# Designing a minibinder for a Sphingobium DUF2958 protein

The target was a DUF2958 domain-containing protein from Sphingobium.

Target sequence: MDYTEVIRPADLALLEANWTEQLKVKGTNGEMDLTPVVKIFSPIGSATILVTEKDPDSGLSFGIVDLGFGSPEMGYLDLEEVLSVKLPGGLRMEQDLYWKADKTLSQYASEARRLQHLRA

Starting binder: MKFKSNKEALKYAKEKKEEGWILFFEAYFYDEEDNKIKIRILVFFKDGHVLILRRIGINDYEAKIKPIQ

Computed backbone of the complex, before any changes:
């Protein structure tokens, strides 16, 4: 898959750099609470996904997902599958091109658990 | 639809993958009492529908299918 069809190349590079740096400290006290790089959303619904890191080899990514049913969760996502989802009317998931994170991922998750909704 | 164990939820997830549902989001937790990793939520997509399988209690799992709109 060509991820640059959806995600700006500079953001994709940062996602991959984040994964690489996190891998060096994963399982240690040095694990990073990264700031989300991209917001991916459904143009015909309330699904919102924030992503912090992406494995350059497998595409496995980490972030927070809110599909609009009151259960926002942090977890792993298959970014290729997310971006390949076909929505009604031939639509697809999109990057919010001008969005900028104002919190770390854990701060977004804490707020989302309190509100039962990911505000981004 | 409801399930009474992590094992039953995993079996259901496996069956849905075999039916062509695409797993695109997964979150787990470590259950220290059982010394096992368990489902918190799995989300699948197929043909404009989303299947949400989540833990709603200690031995209580729920699967719902919704249109992605």
């Amino acid at each position: 898959m060509d991820y640059t069809e959806v995600i700006r190349p500079a953001d994709l590079a940062l996602l991959e750099a984040n994964w690489t740096e996190q891998l060096k400290v994963k399982g240690t006290n040095g694990e990073m609470d990264l700031t989300p790089v991209v917001k991916i959303f459904s143009p015909i619904g309330s699904a919102t996904i924030l992503v912090t890191e992406k494995d350059p080899d497998s595409g496995l990514s980490f972030g927070i997902v809110d599909l609009g049913f009151g259960s926002p969760e942090m977890g792993y996502l298959d970014l290729e599958e997310v971006l390949s989802v076909k929505l009604p009317g031939g639509l697809r998931m999109e990057q919010d091109l001008y969005w900028k994170a104002d919190k770390t991922l854990s701060q977004y998750a804490s707020e989302a658990r309190r509100l039962q909704h990911l505000r981004a | 639809m409801k399930f009474k164990s992590n094992k039953e939820a995993l079996k259901y997830a496996k069956e849905k993958k075999e039916e062509g549902w695409i797993l695109f989001f997964e979150a787990y937790f470590y259950d220290e009492e059982d010394n096992k990793i368990k489902i918190r939520i799995l989300v699948f997509f197929k043909d404009g529908h989303v299947l949400i399988l989540r833990r709603i209690g200690i031995n209580d799992y729920e699967a719902k299918i919704k249109p992605i709109q």

All structures and effects described here were computed, and none was measured in an experiment.

1. The first mutant combined p.Phe24His, p.Ile52Leu and p.Gln69Trp. Predicted affinity fell, and the starting binder remained the reference. Binder Phe24 had lain against target Val82 and paired its backbone with Asp78, while binder Ile52 touched target Phe69. A more polar histidine may suit that greasy surface less well, but the mutant could not be placed reliably, leaving the cause open.

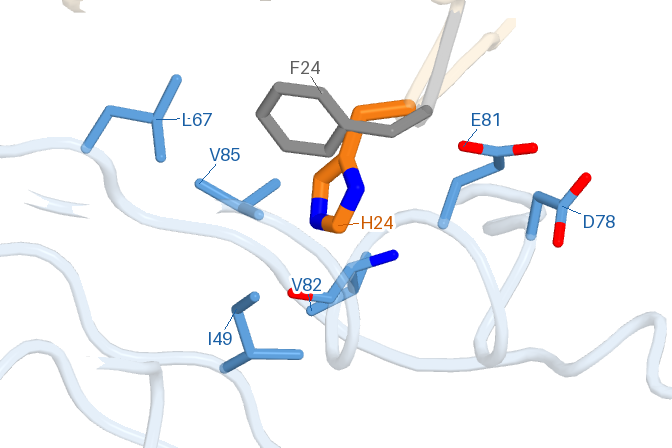
The p.Phe24His change overlaid on the reference pose near target Asp78, Glu81 and Val82, with the old side chain gray, the new one orange and target residues blue. Only one of the repeated predictions is pictured each time, with dashes for its possible hydrogen bonds; some don't hold up in repeat predictions, and the text doesn't count them.

2. With p.Glu26Lys and p.Ile68Arg, the modelled interaction got weaker. Binder Glu26 had hydrogen-bonded to target Tyr76, backbone to backbone, and the binder's loop residue Ile68 had rested on target Leu87. No dependable pose emerged. Lysine can make the same backbone bond, so a charged arginine facing leucine seemed the likelier problem.

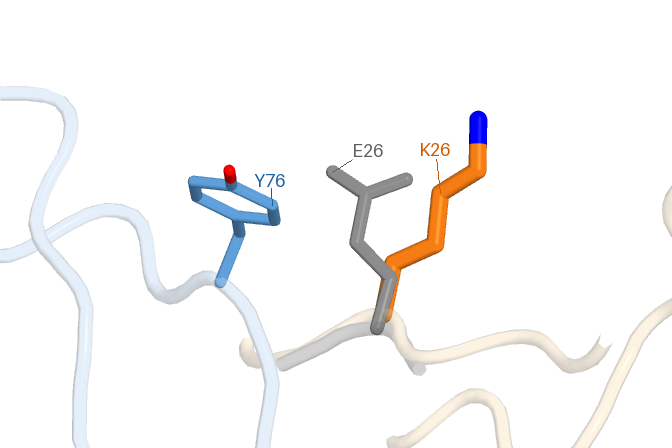
The p.Glu26Lys change overlaid on the reference pose beside target Tyr76.

3. Pairing p.Ile41Ala with p.Arg54Lys raised predicted affinity, and this mutant became the reference. Binder Arg54 had only grazed target Ser71, whereas lysine settled against it and formed a salt bridge with target Glu73. Alanine kept position 41 in contact with Glu73 and perhaps left room for the lysine. Binder Val50 also reached target Phe69.

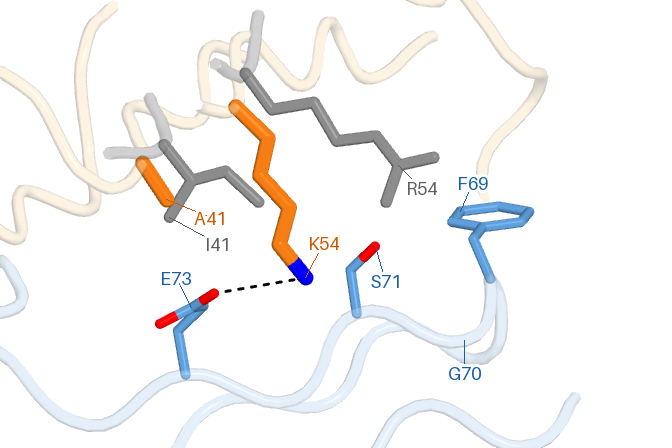
The p.Arg54Lys and p.Ile41Ala changes with target Ser71 and Glu73.

4. Next came p.Phe24Tyr, p.Glu26Arg and p.Arg40Ala. Predicted affinity dropped sharply. The changes altered both binder residues whose backbones paired with the target, and removed the arginine lying against target Glu73. With the mutant's position uncertain, their effects could not be separated.

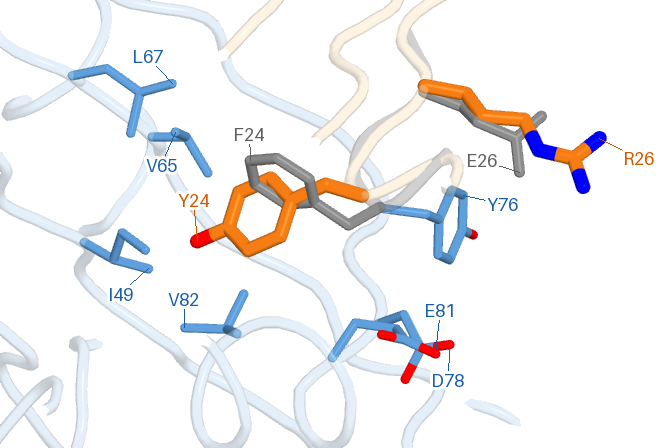
The p.Phe24Tyr and p.Glu26Arg changes overlaid on the reference pose near target Tyr76, Asp78 and Val82.

5. The combination of p.Phe24Trp, p.Phe45Tyr and p.Ile68Glu made the modelled interaction much weaker. The original side chains had covered target Val82, Val85 and Leu87, respectively. Extra bulk, a hydroxyl and a negative charge could each have disturbed this hydrophobic patch, though there was no trustworthy complex to inspect.

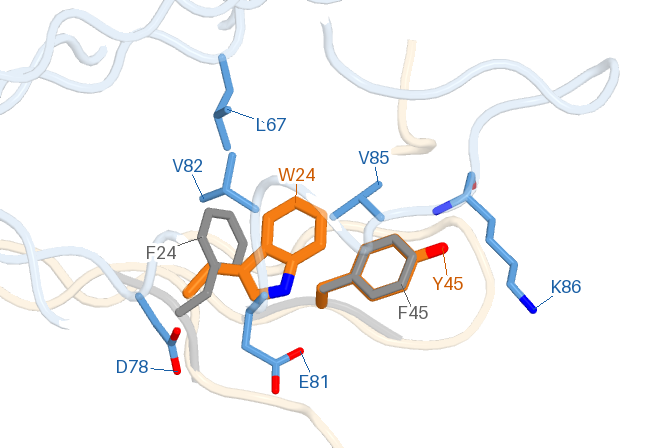
The p.Phe24Trp and p.Phe45Tyr changes overlaid on the reference pose near target Val82 and Val85.

6. This mutant carried p.Phe24Asn and p.Phe25Asn. Predicted affinity fell steeply, and no convincing pose was found. Binder Phe25, in the second strand, had spread across target Val65 and the stretch from Glu73 to Leu77. Two small, polar asparagines probably could not replace the surface buried by two rings.

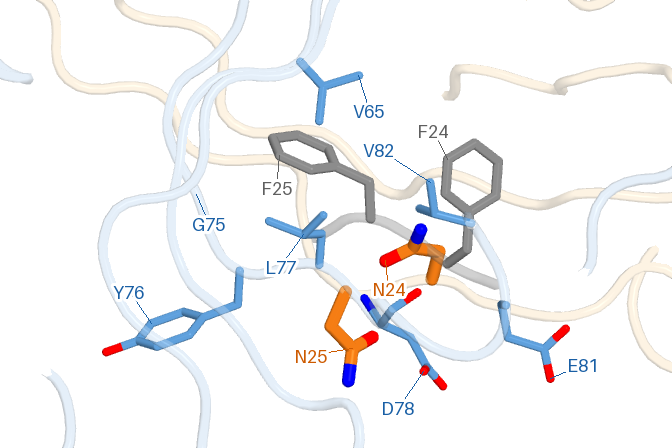
The p.Phe24Asn and p.Phe25Asn changes overlaid on the reference pose near target Val65, Leu77 and Val82.

7. On its own, p.Ala41Arg weakened the modelled interaction. The arginine, in the binder's third strand, hydrogen-bonded to target Ser71 and formed a salt bridge with Glu73, as did binder Arg40. However, binder Lys54 lost its bridge to Glu73, and binder Phe25 lost contact with target Tyr76. Crowding positive charges around one glutamate may have cost more than the new bonds returned.

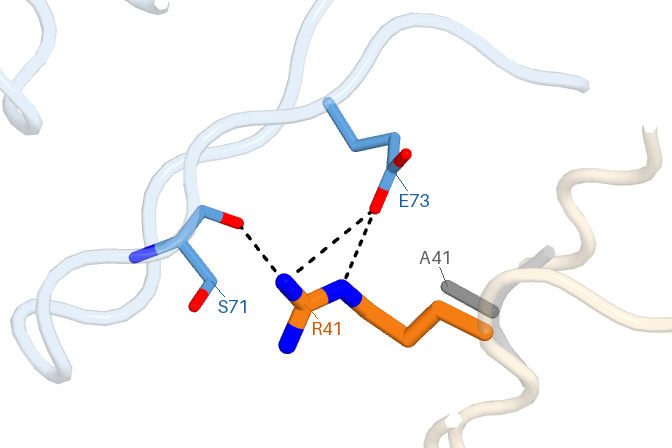
The p.Ala41Arg change with target Ser71 and Glu73.

8. When p.Val50Ala was combined with p.Gln69Arg, predicted affinity fell. Binder Val50 had touched target Leu67 and Phe69, and the binder's terminal Gln69 had brushed the target loop around Ile44 and Gly45. The mutant's placement was unreliable, so either lost packing or the new charge could have been responsible.

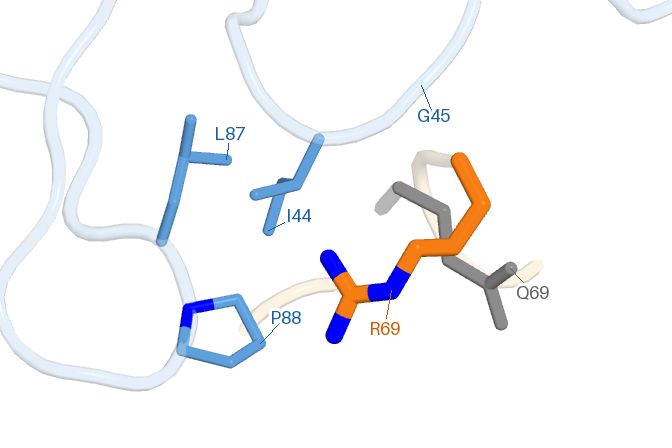
The p.Gln69Arg change near target Ile44, Gly45, Leu87 and Pro88.

9. The single change p.Ile68Ala left the modelled interaction far weaker, with no well-defined pose. Alanine was presumably too short to reach target Leu87 as isoleucine had. Together with the arginine and glutamate mutants, this suggested that binder position 68 needed a sizeable hydrophobic side chain.

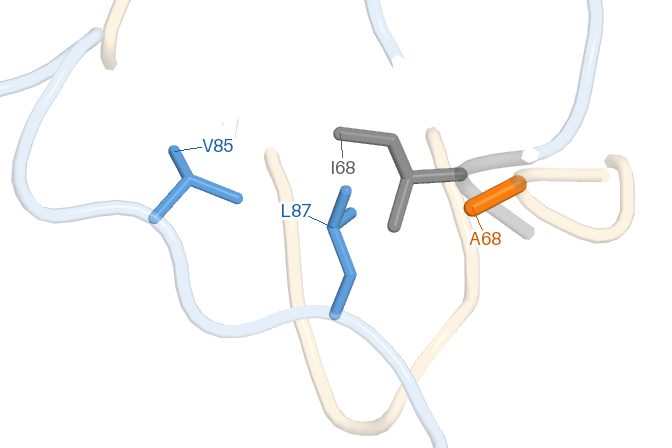
The p.Ile68Ala change near target Val85 and Leu87.

10. With p.Lys66Tyr alone, predicted affinity rose, giving a new reference. Both side chains, on the binder's fifth strand, lay against target Phe69, but an aromatic ring probably made a better partner than a flexible, charged lysine. The gain came even though binder Val50 lost its own contact with Phe69.

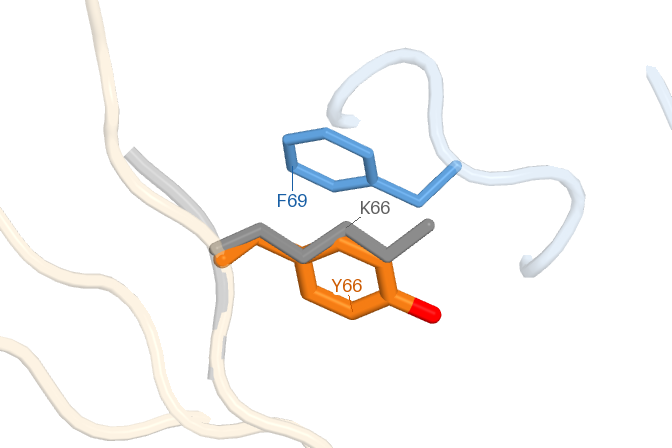
The p.Lys66Tyr change beside target Phe69.

11. The charge reversal p.Lys11Glu lowered predicted affinity. Neither residue, in the binder's helix, made lasting contact with the target. The only difference at the interface was an added contact between binder Phe24 and target Glu81, which did not explain the loss.

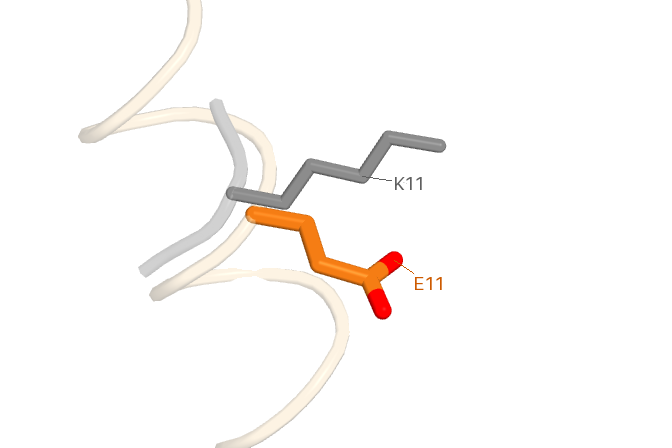
The p.Lys11Glu change, with no target residue close enough to draw.

12. Three changes came together: p.Ala27Ser, p.Ala41Gln and p.Arg55Tyr. The modelled interaction got much stronger, and all three entered the reference. Where Ala27 had hardly reached the target, serine hydrogen-bonded to target Glu73 and the backbone of Met74. Binder Gln41 stayed against Glu73 and bonded to the backbone of target Ser71, although binder Lys54 stopped packing against that serine. Tyr55 made no persistent contact. Neutral hydrogen-bonding groups seemed to suit this polar edge, but no single change could be credited.

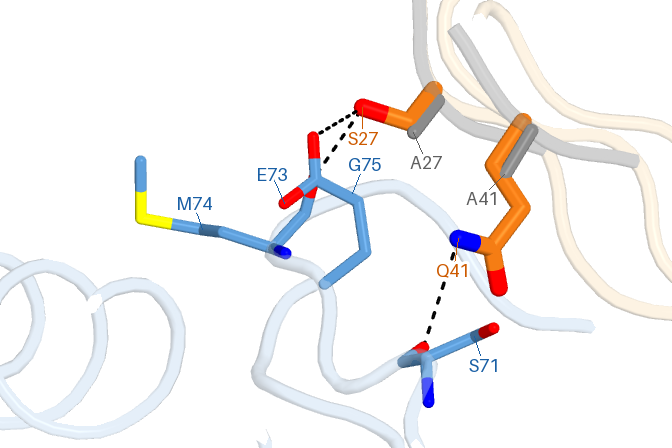
The p.Ala27Ser and p.Ala41Gln changes with target Ser71, Glu73 and Met74.

13. Predicted affinity after p.Phe24Tyr and p.Ser27Asp was far lower, and the binding arrangement could not be resolved. Aspartate would put a negative charge beside target Glu73, where serine had made a hydrogen bond. Tyrosine would add a hydroxyl near the target's hydrophobic patch at Val82. Either could have hurt.

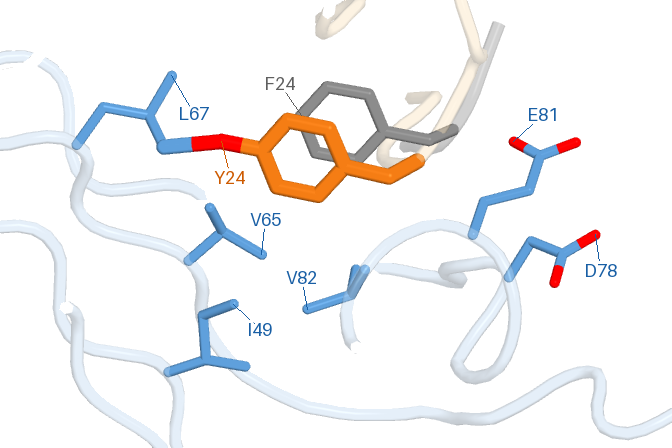
The p.Phe24Tyr change overlaid on the reference pose near target Leu67, Asp78 and Val82.

14. Combining p.Phe25Tyr, p.Val43Ala and p.Ile52Val left predicted affinity about the same, and the changes were not kept. Binder Tyr25 gained a hydrogen bond to the backbone of target Glu73 but gave up contacts with Met74, Tyr76 and Leu77. Binder Val52 retained target Phe69 while losing Ser71, and position 43 still only skimmed target Leu67. Gains and losses may have cancelled.

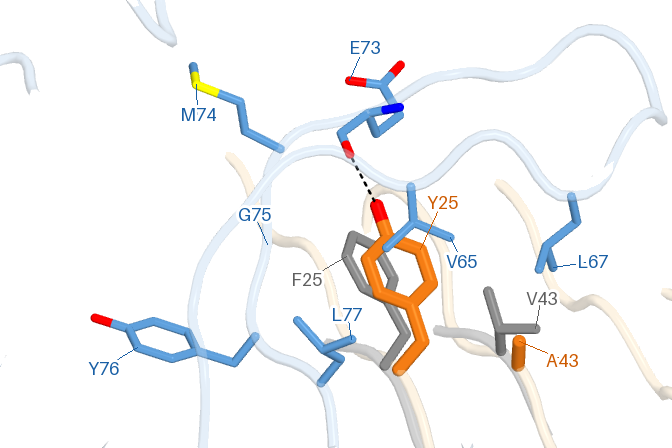
The p.Phe25Tyr and p.Val43Ala changes with target Val65, Leu67 and Glu73 to Leu77.

15. Together, p.Lys2Ile and p.Val50Ala strengthened the modelled interaction, and the mutant became the reference. Binder position 2 had no steady target contact before or after, and Ala50 largely withdrew from target Leu67. Elsewhere, binder Ile68 gained contact with target Val85, and binder Gln69 made a backbone hydrogen bond to target Ser42. The benefit may have come indirectly from a better-seated tail. The result also showed that the alanine from mutant 8 could be tolerated in another setting.

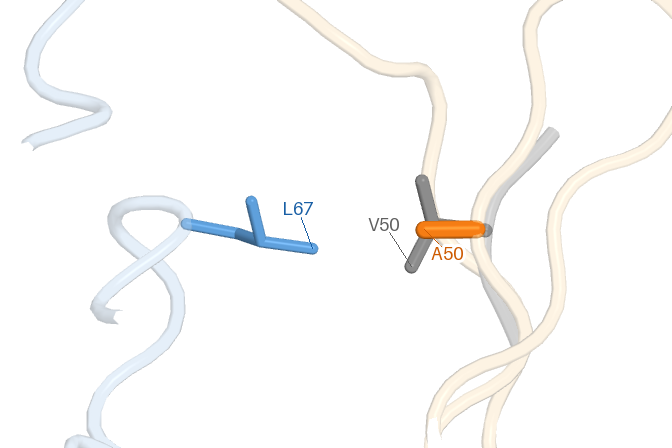
The p.Val50Ala change beside target Leu67.

16. With p.Lys11Glu and p.Asn35Gly, the modelled interaction was essentially unchanged, so the reference stood. Neither binder position engaged the target with its old or new residue. The contacts did not reveal why the loss seen with p.Lys11Glu alone failed to recur.

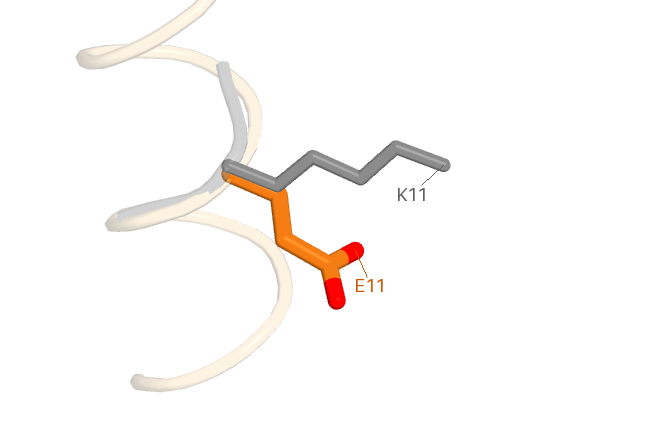
The p.Lys11Glu change, with no target residue within drawing range.

The best design was mutant 15, with a confidently modelled interface and far higher predicted affinity than the start. Relative to the starting binder, it carried p.Lys2Ile, p.Ala27Ser, p.Ile41Gln, p.Val50Ala, p.Arg54Lys, p.Arg55Tyr and p.Lys66Tyr.

Final binder: MIFKSNKEALKYAKEKKEEGWILFFESYFYDEEDNKIKIRQLVFFKDGHALILKYIGINDYEAKIYPIQ

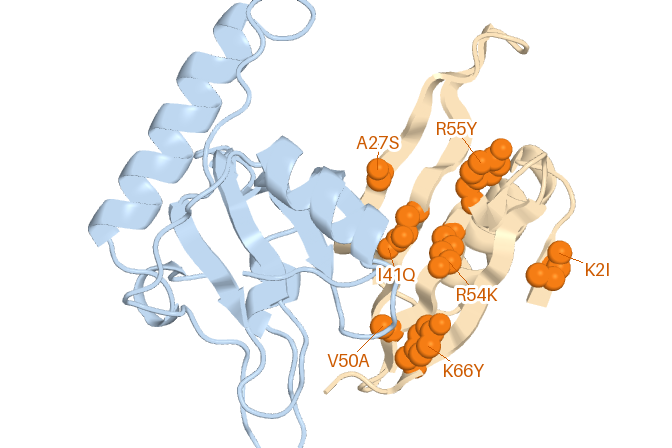
The whole final complex, with the target pale blue, the binder pale orange and side chains that differ from the start shown as orange spheres.

For this target, the predictions favored a binder strand paired through positions 24 and 26 with the backbone of target Asp78 and Tyr76, supported by hydrophobic packing. That meant Phe24 against target Leu67 and Val82, an aromatic ring at 25 over target Val65, Phe45 and Ile68 near target Val85, and Ile52 and Tyr66 against target Phe69. Along the target's polar edge, from Ser71 to Met74, they favored hydrogen-bond donors: serine at binder position 27, glutamine at 41 and lysine at 54.

The predictions argued against shortening Ile68 or placing arginine at 41, each tested alone. Replacing Phe24, putting a charge at 68, swapping Glu26 for a basic residue and bringing aspartate to 27 also looked best avoided, although these were only tried alongside other changes.